A tyrosine on a strand of this YCII-related domain-containing protein from Xanthomonas offers a binder an aromatic ring to lean against. Around it lie loops with exposed backbone and a helical stretch that mixes leucines with glutamines.

The target sequence: MVYIITLTYRVAAQALSVHLQAHQQWLRAQLDAGLFLAAGPSDDGMGGIVLAHTTDRTALERAVAADPFVVHQLVDVSVQGFTPVVRAEGFLNG

The starting antibody Fv: VH: QVQLQESGPGLVKPSQTLSLTCSFSGFSLSNRFMGVGWIRQPSGKGLEWLAHILYDDDKFYNPSLKSRLTISKDTSKNQVSLKITSVTAADTAVYFCARLRQVPFRFDSWGQGTLVTVSS VL: DIQMTQSTSSLSASVGDRVTITCRASQSINNQLNWYQQKPGKAVKLLIYWAWWLQSGVPSRFSGSGSGTDYTLTISSLQQEDFATYFCQQATYSSSTFGQGTKLEIK

Structure prediction before any mutation:
């Protein structure tokens, strides 16, 4: 299952800046663990998007709950899953 | 497509006020977490941040120049202006405007710059 | 305020080399560090923001690393078009400081 995780900023830029290094460390850890496939700021500047792949939605939700932005209530979170029944060559190879 | 263009006088005499305008397209200062900043570069030197203005009209200035700088915006015209009072030869530089994204803080699109020379 | 030091003002390398450019902050800056590229006659281009995040449209041979006071821009395989001056920037909500720049010359 592939998951789209949408984080939407709830607070002013200064509050986000206090926690952003910890957020980057969390993001690095989940990327290195293979849970996250990609992540980046949304193009409208209102938040970030994470693409994840796992068979264990409960473990994914625990990992998302550990995001410093979530812990400190800086973002609203949306998690949507889908099965990639149509996919480009090489997607999720490996 | 994001574009920014600086316009200014080219030549300014010492003690006068330098006025610069940044005209931009592809984004709006009505959008949350947006801003525009001014950066200058004297010939053969590094980049020096001057000021920036945010979507909510908060303004920030380089402390070493703050008494001489005024930044303002006209959101409906997609323009940001910078004034520098009491110019000297030290203000001779290329002046850039750039789009500011606050989170994370970065200047992600820059104008080509406009040369301003302060000379008598 | 915070001073940003790029101790190397100019650096020479050959096409295909791995190149590193360093930047040091006078105090810890919590990854609030960006990298920019400037070529003569061209607009300044953002490469890396918040220490290691790659800007859209920037080739993946560019990467950033570091934490605290010490930060590095890496070009994994130098290309002819990478001849430029590179600036680091510390930036917060209310202020910004650039390093002096490092000119990269291709042999």
């Amino acid at each position: 299952m592939v998951y789209i995780i949408t984080l939407t900023y709830r607070v002013a830029a200064q509050a986000l800046s206090v926690h952003l290094q910890a957020h980057q460390q969390w993001l690095r850890a989940q990327l290195d663990a293979g849970l996250f496939l990609a992540a980046g700021p949304s193009d409208d500047g209102m938040g970030g998007i994470v693409l994840a792949h796992t068979t264990d939605r409960t473990a994914l939700e625990r990992a998302v709950a550990a995001d410093p932005f979530v812990v400190h209530q800086l973002v609203d979170v949306s998690v949507q899953g889908f099965t990639p029944v149509v996919r480009a060559e090489g997607f999720l190879n490996g | 497509q994001v574009q920014l263009q600086e316009s200014g006088p080219g030549l300014v005499k010492p003690s006068q006020t330098l006025s610069l305008t940044c005209s931009f397209s592809g984004f709006s200062l009505s959008n949350r977490f947006m801003g525009v900043g001014w950066i200058r570069q004297p010939s053969g030197k590094g980049l020096e941040w001057l000021a920036h203005i945010l979507y909510d009209d908060d303004k920030f200035y380089n402390p070493s120049l703050k008494s001489r700088l005024t930044i303002s915006k006209d959101t409906s015209k997609n323009q940001v202006s910078l004034k520098i009072t009491s110019v000297t030869a030290a203000d001779t530089a290329v002046y850039f405007c750039a789009r500011l994204r606050q989170v994370p803080f970065r200047f992600d699109s820059w104008g080509q710059g406009t040369l301003v020379t302060v000379s008598s | 305020d915070i001073q940003m030091t790029q101790s190397t003002s100019s650096l020479s390398a050959s096409v295909g080399d791995r190149v590193t450019i360093t930047c040091r902050a006078s105090q810890s800056i919590n990854n609030q560090l960006n990298w920019y590229q400037q070529k003569p006659g061209k607009a300044v281009k953002l490469l890396i923001y918040w220490a290691w995040w790659l800007q859209s449209g920037v080739p993946s041979r560019f990467s950033g690393s570091g934490s605290g006071t010490d930060y590095t821009l890496t070009i994994s395989s130098l290309q002819q078009e990478d001849f430029a001056t590179y600036f680091c920037q510390q930036a917060t909500y209310s202020s910004s400081t650039f390093g002096q720049g490092t000119k990269l010359e291709i042999k």

Residues are numbered sequentially along each chain, not by an antibody scheme. At the start, the heavy chain covered target Y9 and nearby loops, while the light chain lay around target Q24. All interfaces here were generated by a model, and their effects on binding were predicted, not measured. A script made each set of edits on the best design so far, the incumbent.

## Design 1

Heavy-chain F33V and V103W changed residues that both packed against target Y9, while light-chain W52L replaced a ring lying on target Q24 and R28. The modelled interaction became far weaker. No reliable pose emerged, leaving the cause open.

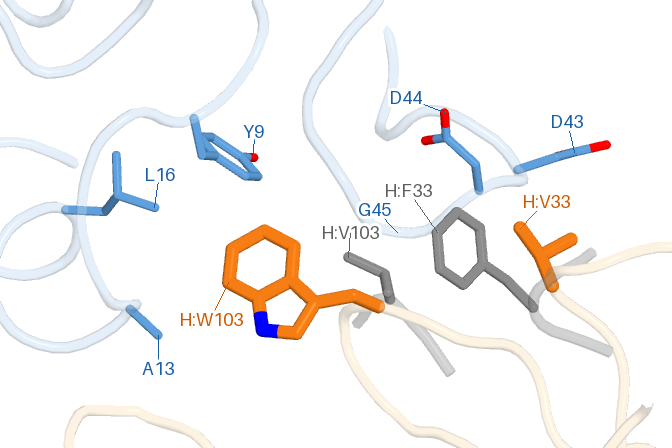
Heavy-chain V103W and F33V near target Y9, A13 and L16, with the old binder laid onto the new pose (old side chains gray, new orange, target blue). Dashes in these pictures mark polar contacts in a single prediction; some don't hold up in repeat predictions, and the text doesn't count them.

## Design 2

Heavy-chain F33Y altered the ring on target Y9 and M46. With it came heavy-chain M34D, at a position without steady contact, and light-chain Q32L, where glutamine grazed target S17. The modelled interaction grew far stronger, and all three edits were kept.

The tyrosine retained the packing, reached target A13 and hydrogen-bonded to the V11 backbone. The aspartate made no steady contact, and the leucine brushed target L20. Elsewhere, heavy-chain N31 bonded to the target D44 backbone and light-chain Y93 met target Q14. The added hydroxyl plausibly helped, though it was not tested alone.

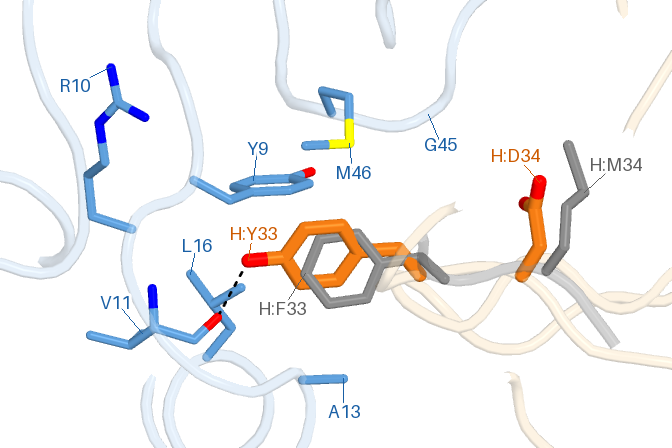
Heavy-chain F33Y and M34D, with target Y9, V11, A13 and M46.

## Design 3

Heavy-chain R32D, Q102I and P104L replaced residues touching target V11, A13 and, faintly, L20, respectively. The result was a much weaker modelled interaction, with no trustworthy pose to explain it.

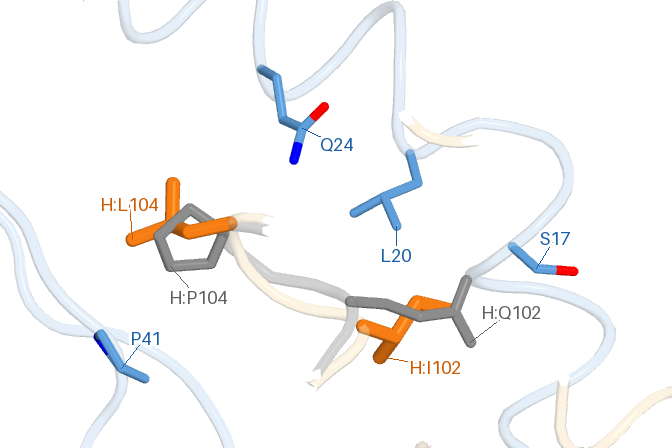
Heavy-chain Q102I and P104L with target S17, L20 and Q24, the old binder overlaid on the new pose.

## Design 4

Heavy-chain Y33L and light-chain Y93L exchanged tyrosines that hydrogen-bonded to the target's V11 backbone and Q14, respectively. The modelled interaction weakened sharply, and the pose was uncertain. Leucine has neither ring nor hydroxyl, which may have mattered at either site.

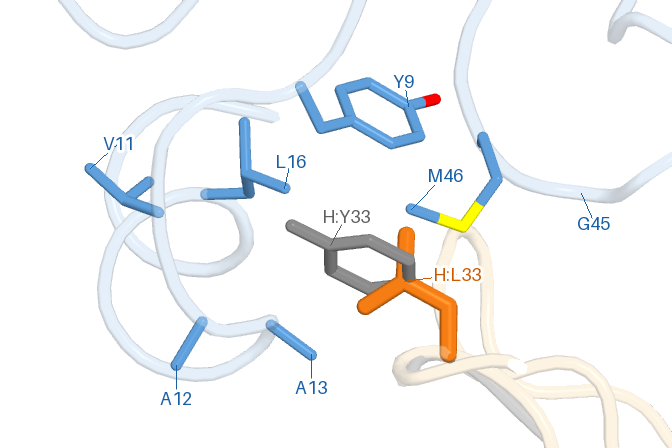
Heavy-chain Y33L beside target Y9, V11 and M46.

## Design 5

Heavy-chain L54D changed a residue with no steady contact, and light-chain N30D one that rested on target Q21. This pair strengthened the modelled interaction and joined the incumbent. Light-chain D30 added a hydrogen bond to Q21, whose amide can donate to a carboxylate. That may explain the gain, although heavy-chain D54 could have contributed indirectly.

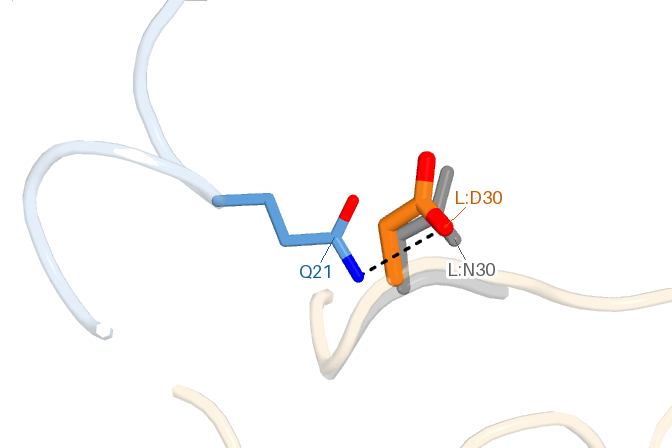
Light-chain N30D beside target Q21.

## Design 6

Heavy-chain R32V and R101Y came with light-chain W53E. On the target, the first arginine had skimmed R10 to A12, the second had bonded to the D43 backbone, and the tryptophan had covered L27 and A39 to P41. The modelled interaction was far weaker. No dependable pose formed, though glutamate seems a poor match for that nonpolar patch.

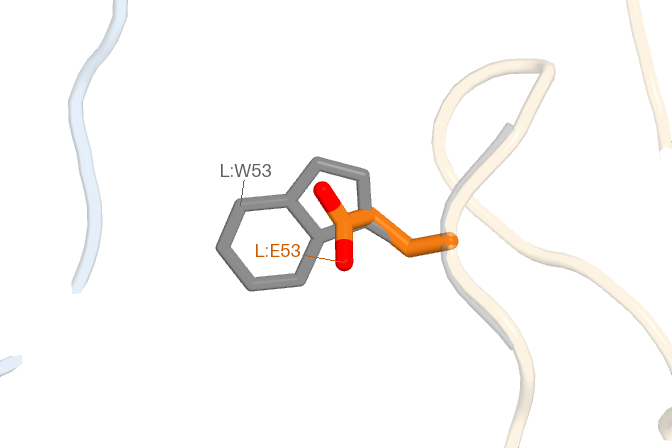
Light-chain W53E, the old binder overlaid on the new pose, with no target residue near enough to draw.

## Design 7

Heavy-chain R32G and Y33D replaced the arginine skimming the target loop and the tyrosine set against target Y9, V11, L16 and M46. The modelled interaction lost much of its strength. The pose was unreliable, perhaps because a charge had replaced a ring among hydrophobic neighbours.

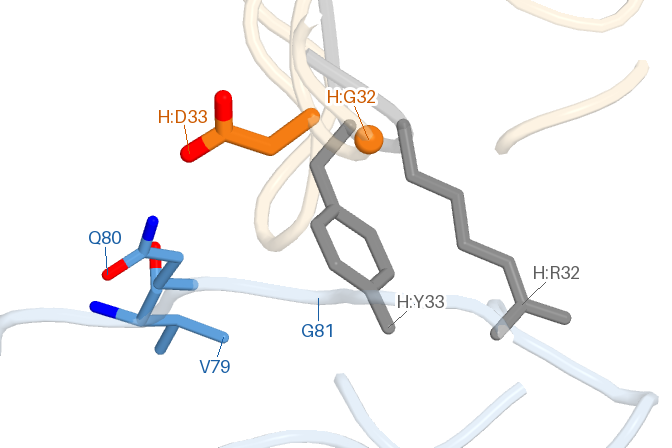
Heavy-chain Y33D and R32G with target V79, Q80 and G81, the old binder overlaid on the new pose.

## Design 8

Heavy-chain F105P and light-chain A91L changed residues lacking steady contacts, while light-chain D30G removed the side chain bonded to target Q21. The modelled interaction got stronger, making this the incumbent.

The proline only grazed target L20, the glycine only grazed Q21, and the leucine had no steady partner. Heavy-chain R32 settled against target V11. These contacts do not readily explain the gain; proline may have steadied its loop.

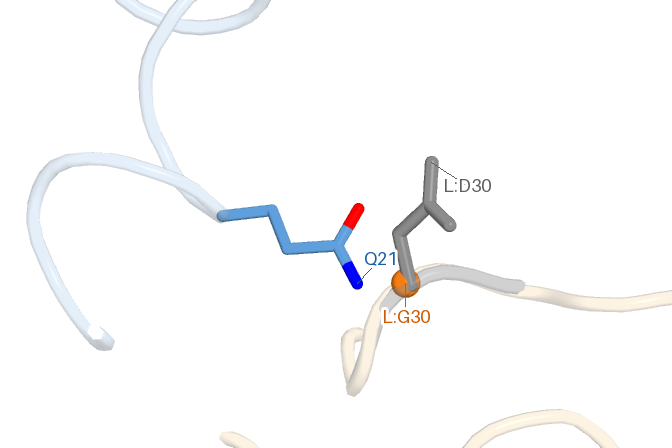
Light-chain D30G beside target Q21.

## Design 9

Light-chain W50E and Y93H replaced a tryptophan spanning target L20, H23 and Q24 and the tyrosine bonded to target Q14. A weaker modelled interaction followed. Glutamate still packed on Q24 and bonded to it through its own backbone, but lost L20 and H23. Histidine touched Q14 without a hydrogen bond, and light-chain W53 slipped off target G40 and P41. Any of these losses could have contributed.

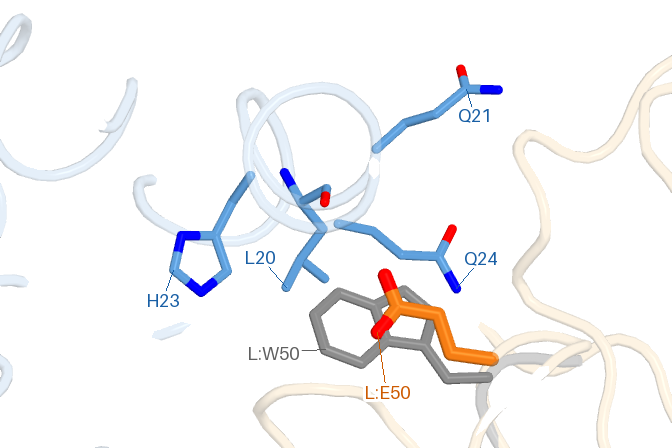
Light-chain W50E with target L20, H23 and Q24.

## Design 10

Heavy-chain Y33L and P105L and light-chain W50L replaced the ring on target Y9, the proline near L20 and the ring across L20, H23 and Q24. The modelled interaction came out far weaker. There was no convincing pose, possibly because leucines could not cover what the rings had.

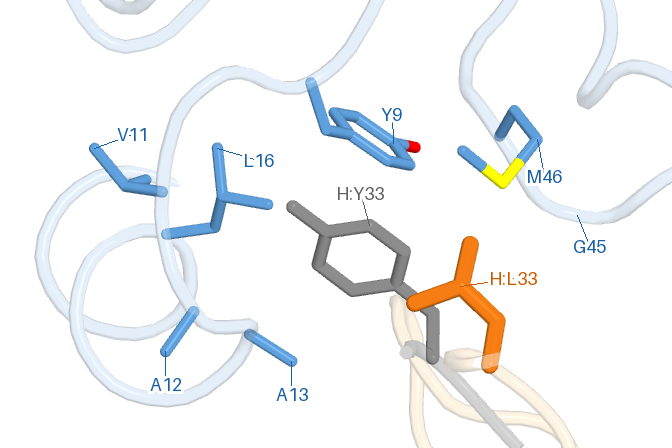
Heavy-chain Y33L among target Y9, A13, L16 and M46.

## Design 11

Heavy-chain Y33G, R101L and Q102G changed the tyrosine on target Y9, the arginine bonded to the D43 and D44 backbone, and the glutamine on A13. Together they greatly weakened the modelled interaction. The first two positions lost steady contact and the third barely reached A13, suggesting that the heavy chain had given up much of its hold.

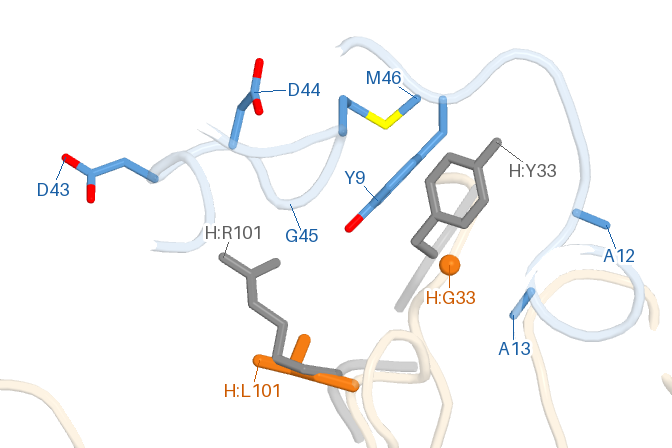
Heavy-chain Y33G and R101L with target Y9, D43, D44 and M46.

## Design 12

Light-chain G30L and W50S edited the glycine near target Q21 and the tryptophan over L20, H23 and Q24. The modelled interaction turned much weaker. Leucine packed against Q21 and serine hydrogen-bonded to Q24, but the tryptophan's packing vanished, and light-chain N31 and W52 lost contacts with Q24. The large ring probably supported its neighbours too.

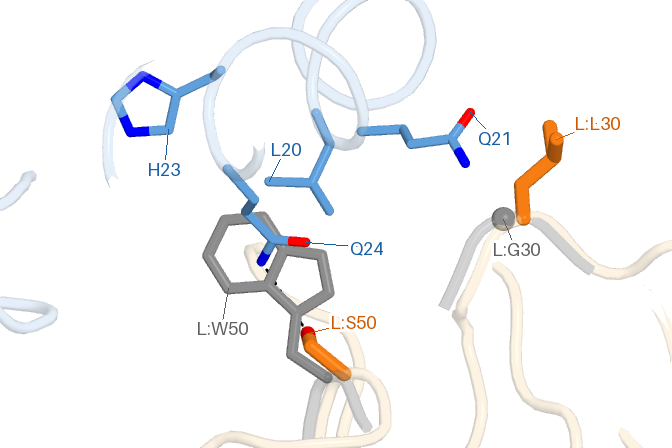
Light-chain W50S and G30L with target L20, Q21, H23 and Q24.

## Design 13

Heavy-chain Y33F and R101M replaced side chains bonded to the target backbone, while heavy-chain V103N changed a valine nestled against target Y9, A13 and L16. The modelled interaction weakened.

Phenylalanine kept the packing but lost the bond to target V11, and methionine made no steady contact. Asparagine kept the valine's partners and added a backbone hydrogen bond to Y9. The bonds lost from the tyrosine and arginine are the likeliest explanation.

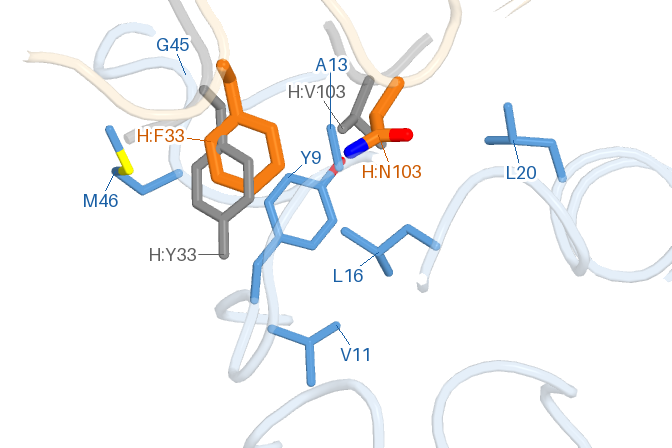
Heavy-chain Y33F and V103N with target Y9, V11, A13 and L16.

## Design 14

Heavy-chain Y33G, R101V and V103N changed the same residues, which engaged the target around Y9 and D43. This time the modelled interaction was far weaker. No credible pose remained, perhaps because the ring and the arginine disappeared together.

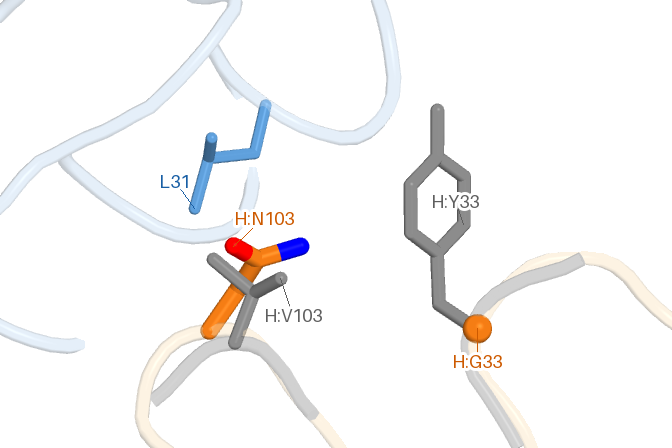
Heavy-chain V103N and Y33G with target L31, the old binder overlaid on the new pose.

## Design 15

Heavy-chain Y33I and light-chain W52Q and Y93Q replaced rings lying on the target's Y9 patch, on Q24 and R28, and on Q14, respectively. The modelled interaction weakened greatly. Lost aromatic packing is a plausible cause, but the pose was too uncertain to tell.

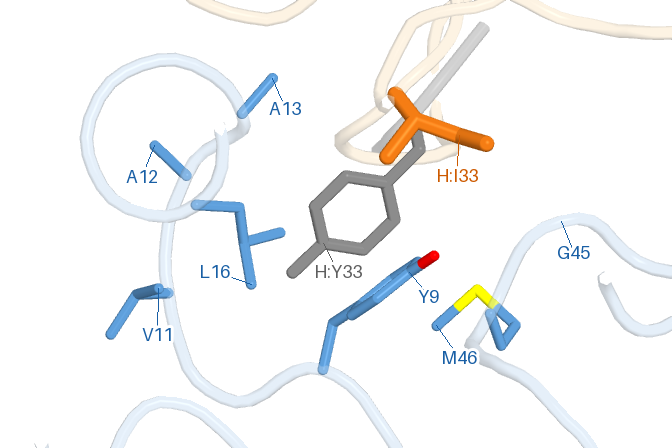
Heavy-chain Y33I near target Y9, V11 and M46.

## Design 16

Heavy-chain P104G and light-chain Y49S changed residues that brushed target L20 and P41, and light-chain Y93W replaced the tyrosine bonded to Q14. A far weaker modelled interaction resulted. Tryptophan packed on Q14 without the bond, serine made no steady contact, and heavy-chain Y33 lost target A13. These changes seem small for such a drop, so glycine may also have loosened its loop.

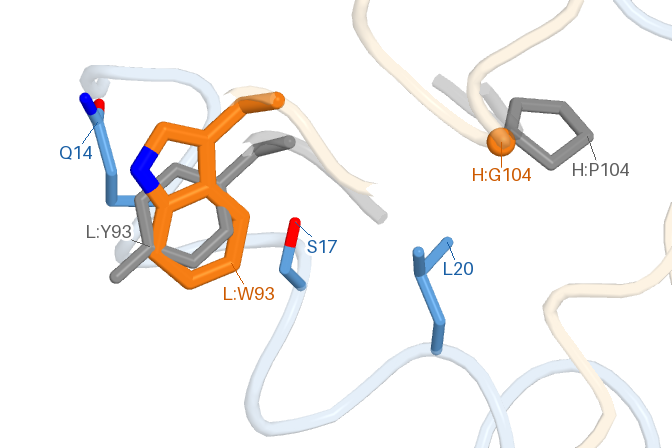
Light-chain Y93W and heavy-chain P104G with target Q14, S17 and L20.

## Design 17

Heavy-chain V103T and P104V edited the valine on target Y9, A13 and L16 and the proline grazing L20. The modelled interaction became much weaker. Both the threonine and heavy-chain Q102 lost their packing on A13, while the new valine still grazed L20. A hydroxyl in a nonpolar spot, or a loop freed from proline, could be responsible.

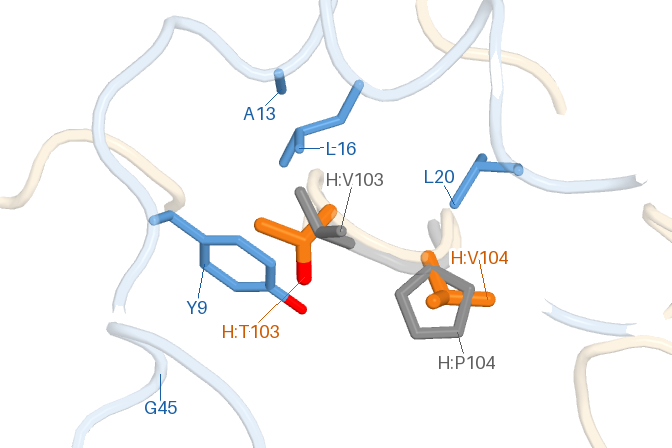
Heavy-chain V103T and P104V with target Y9, A13, L16 and L20.

## What the predictions favor

Design 8 was the best overall, with a confidently predicted interface and a far stronger modelled interaction than the start. It carried heavy-chain F33Y, M34D, L54D and F105P, plus light-chain N30G, Q32L and A91L.

Its sequence: VH: QVQLQESGPGLVKPSQTLSLTCSFSGFSLSNRYDGVGWIRQPSGKGLEWLAHIDYDDDKFYNPSLKSRLTISKDTSKNQVSLKITSVTAADTAVYFCARLRQVPPRFDSWGQGTLVTVSS VL: DIQMTQSTSSLSASVGDRVTITCRASQSIGNLLNWYQQKPGKAVKLLIYWAWWLQSGVPSRFSGSGSGTDYTLTISSLQQEDFATYFCQQLTYSSSTFGQGTKLEIK

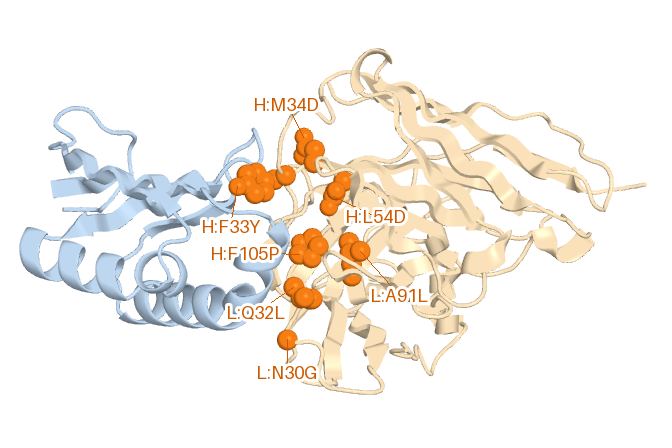
The final complex, with the target pale blue, the binder pale orange and side chains that differ from the start as orange spheres.

Because edits always came in groups, the preferences of single positions are inferences. On the heavy chain, the predictions favor tyrosine at 33, packing around target Y9 and bonding to the V11 backbone. They also favor arginine at 101 for the target's D43 and D44 backbone, a small nonpolar valine at 103, and proline at 104.

On the light chain, they favor broad tryptophans at 50, 52 and 53 across the target helix and P41, and tyrosine at 93 to bond with target Q14. The changes to avoid are trading these rings for small, aliphatic or charged side chains, and giving up the hydrogen bonds to the target's exposed backbone.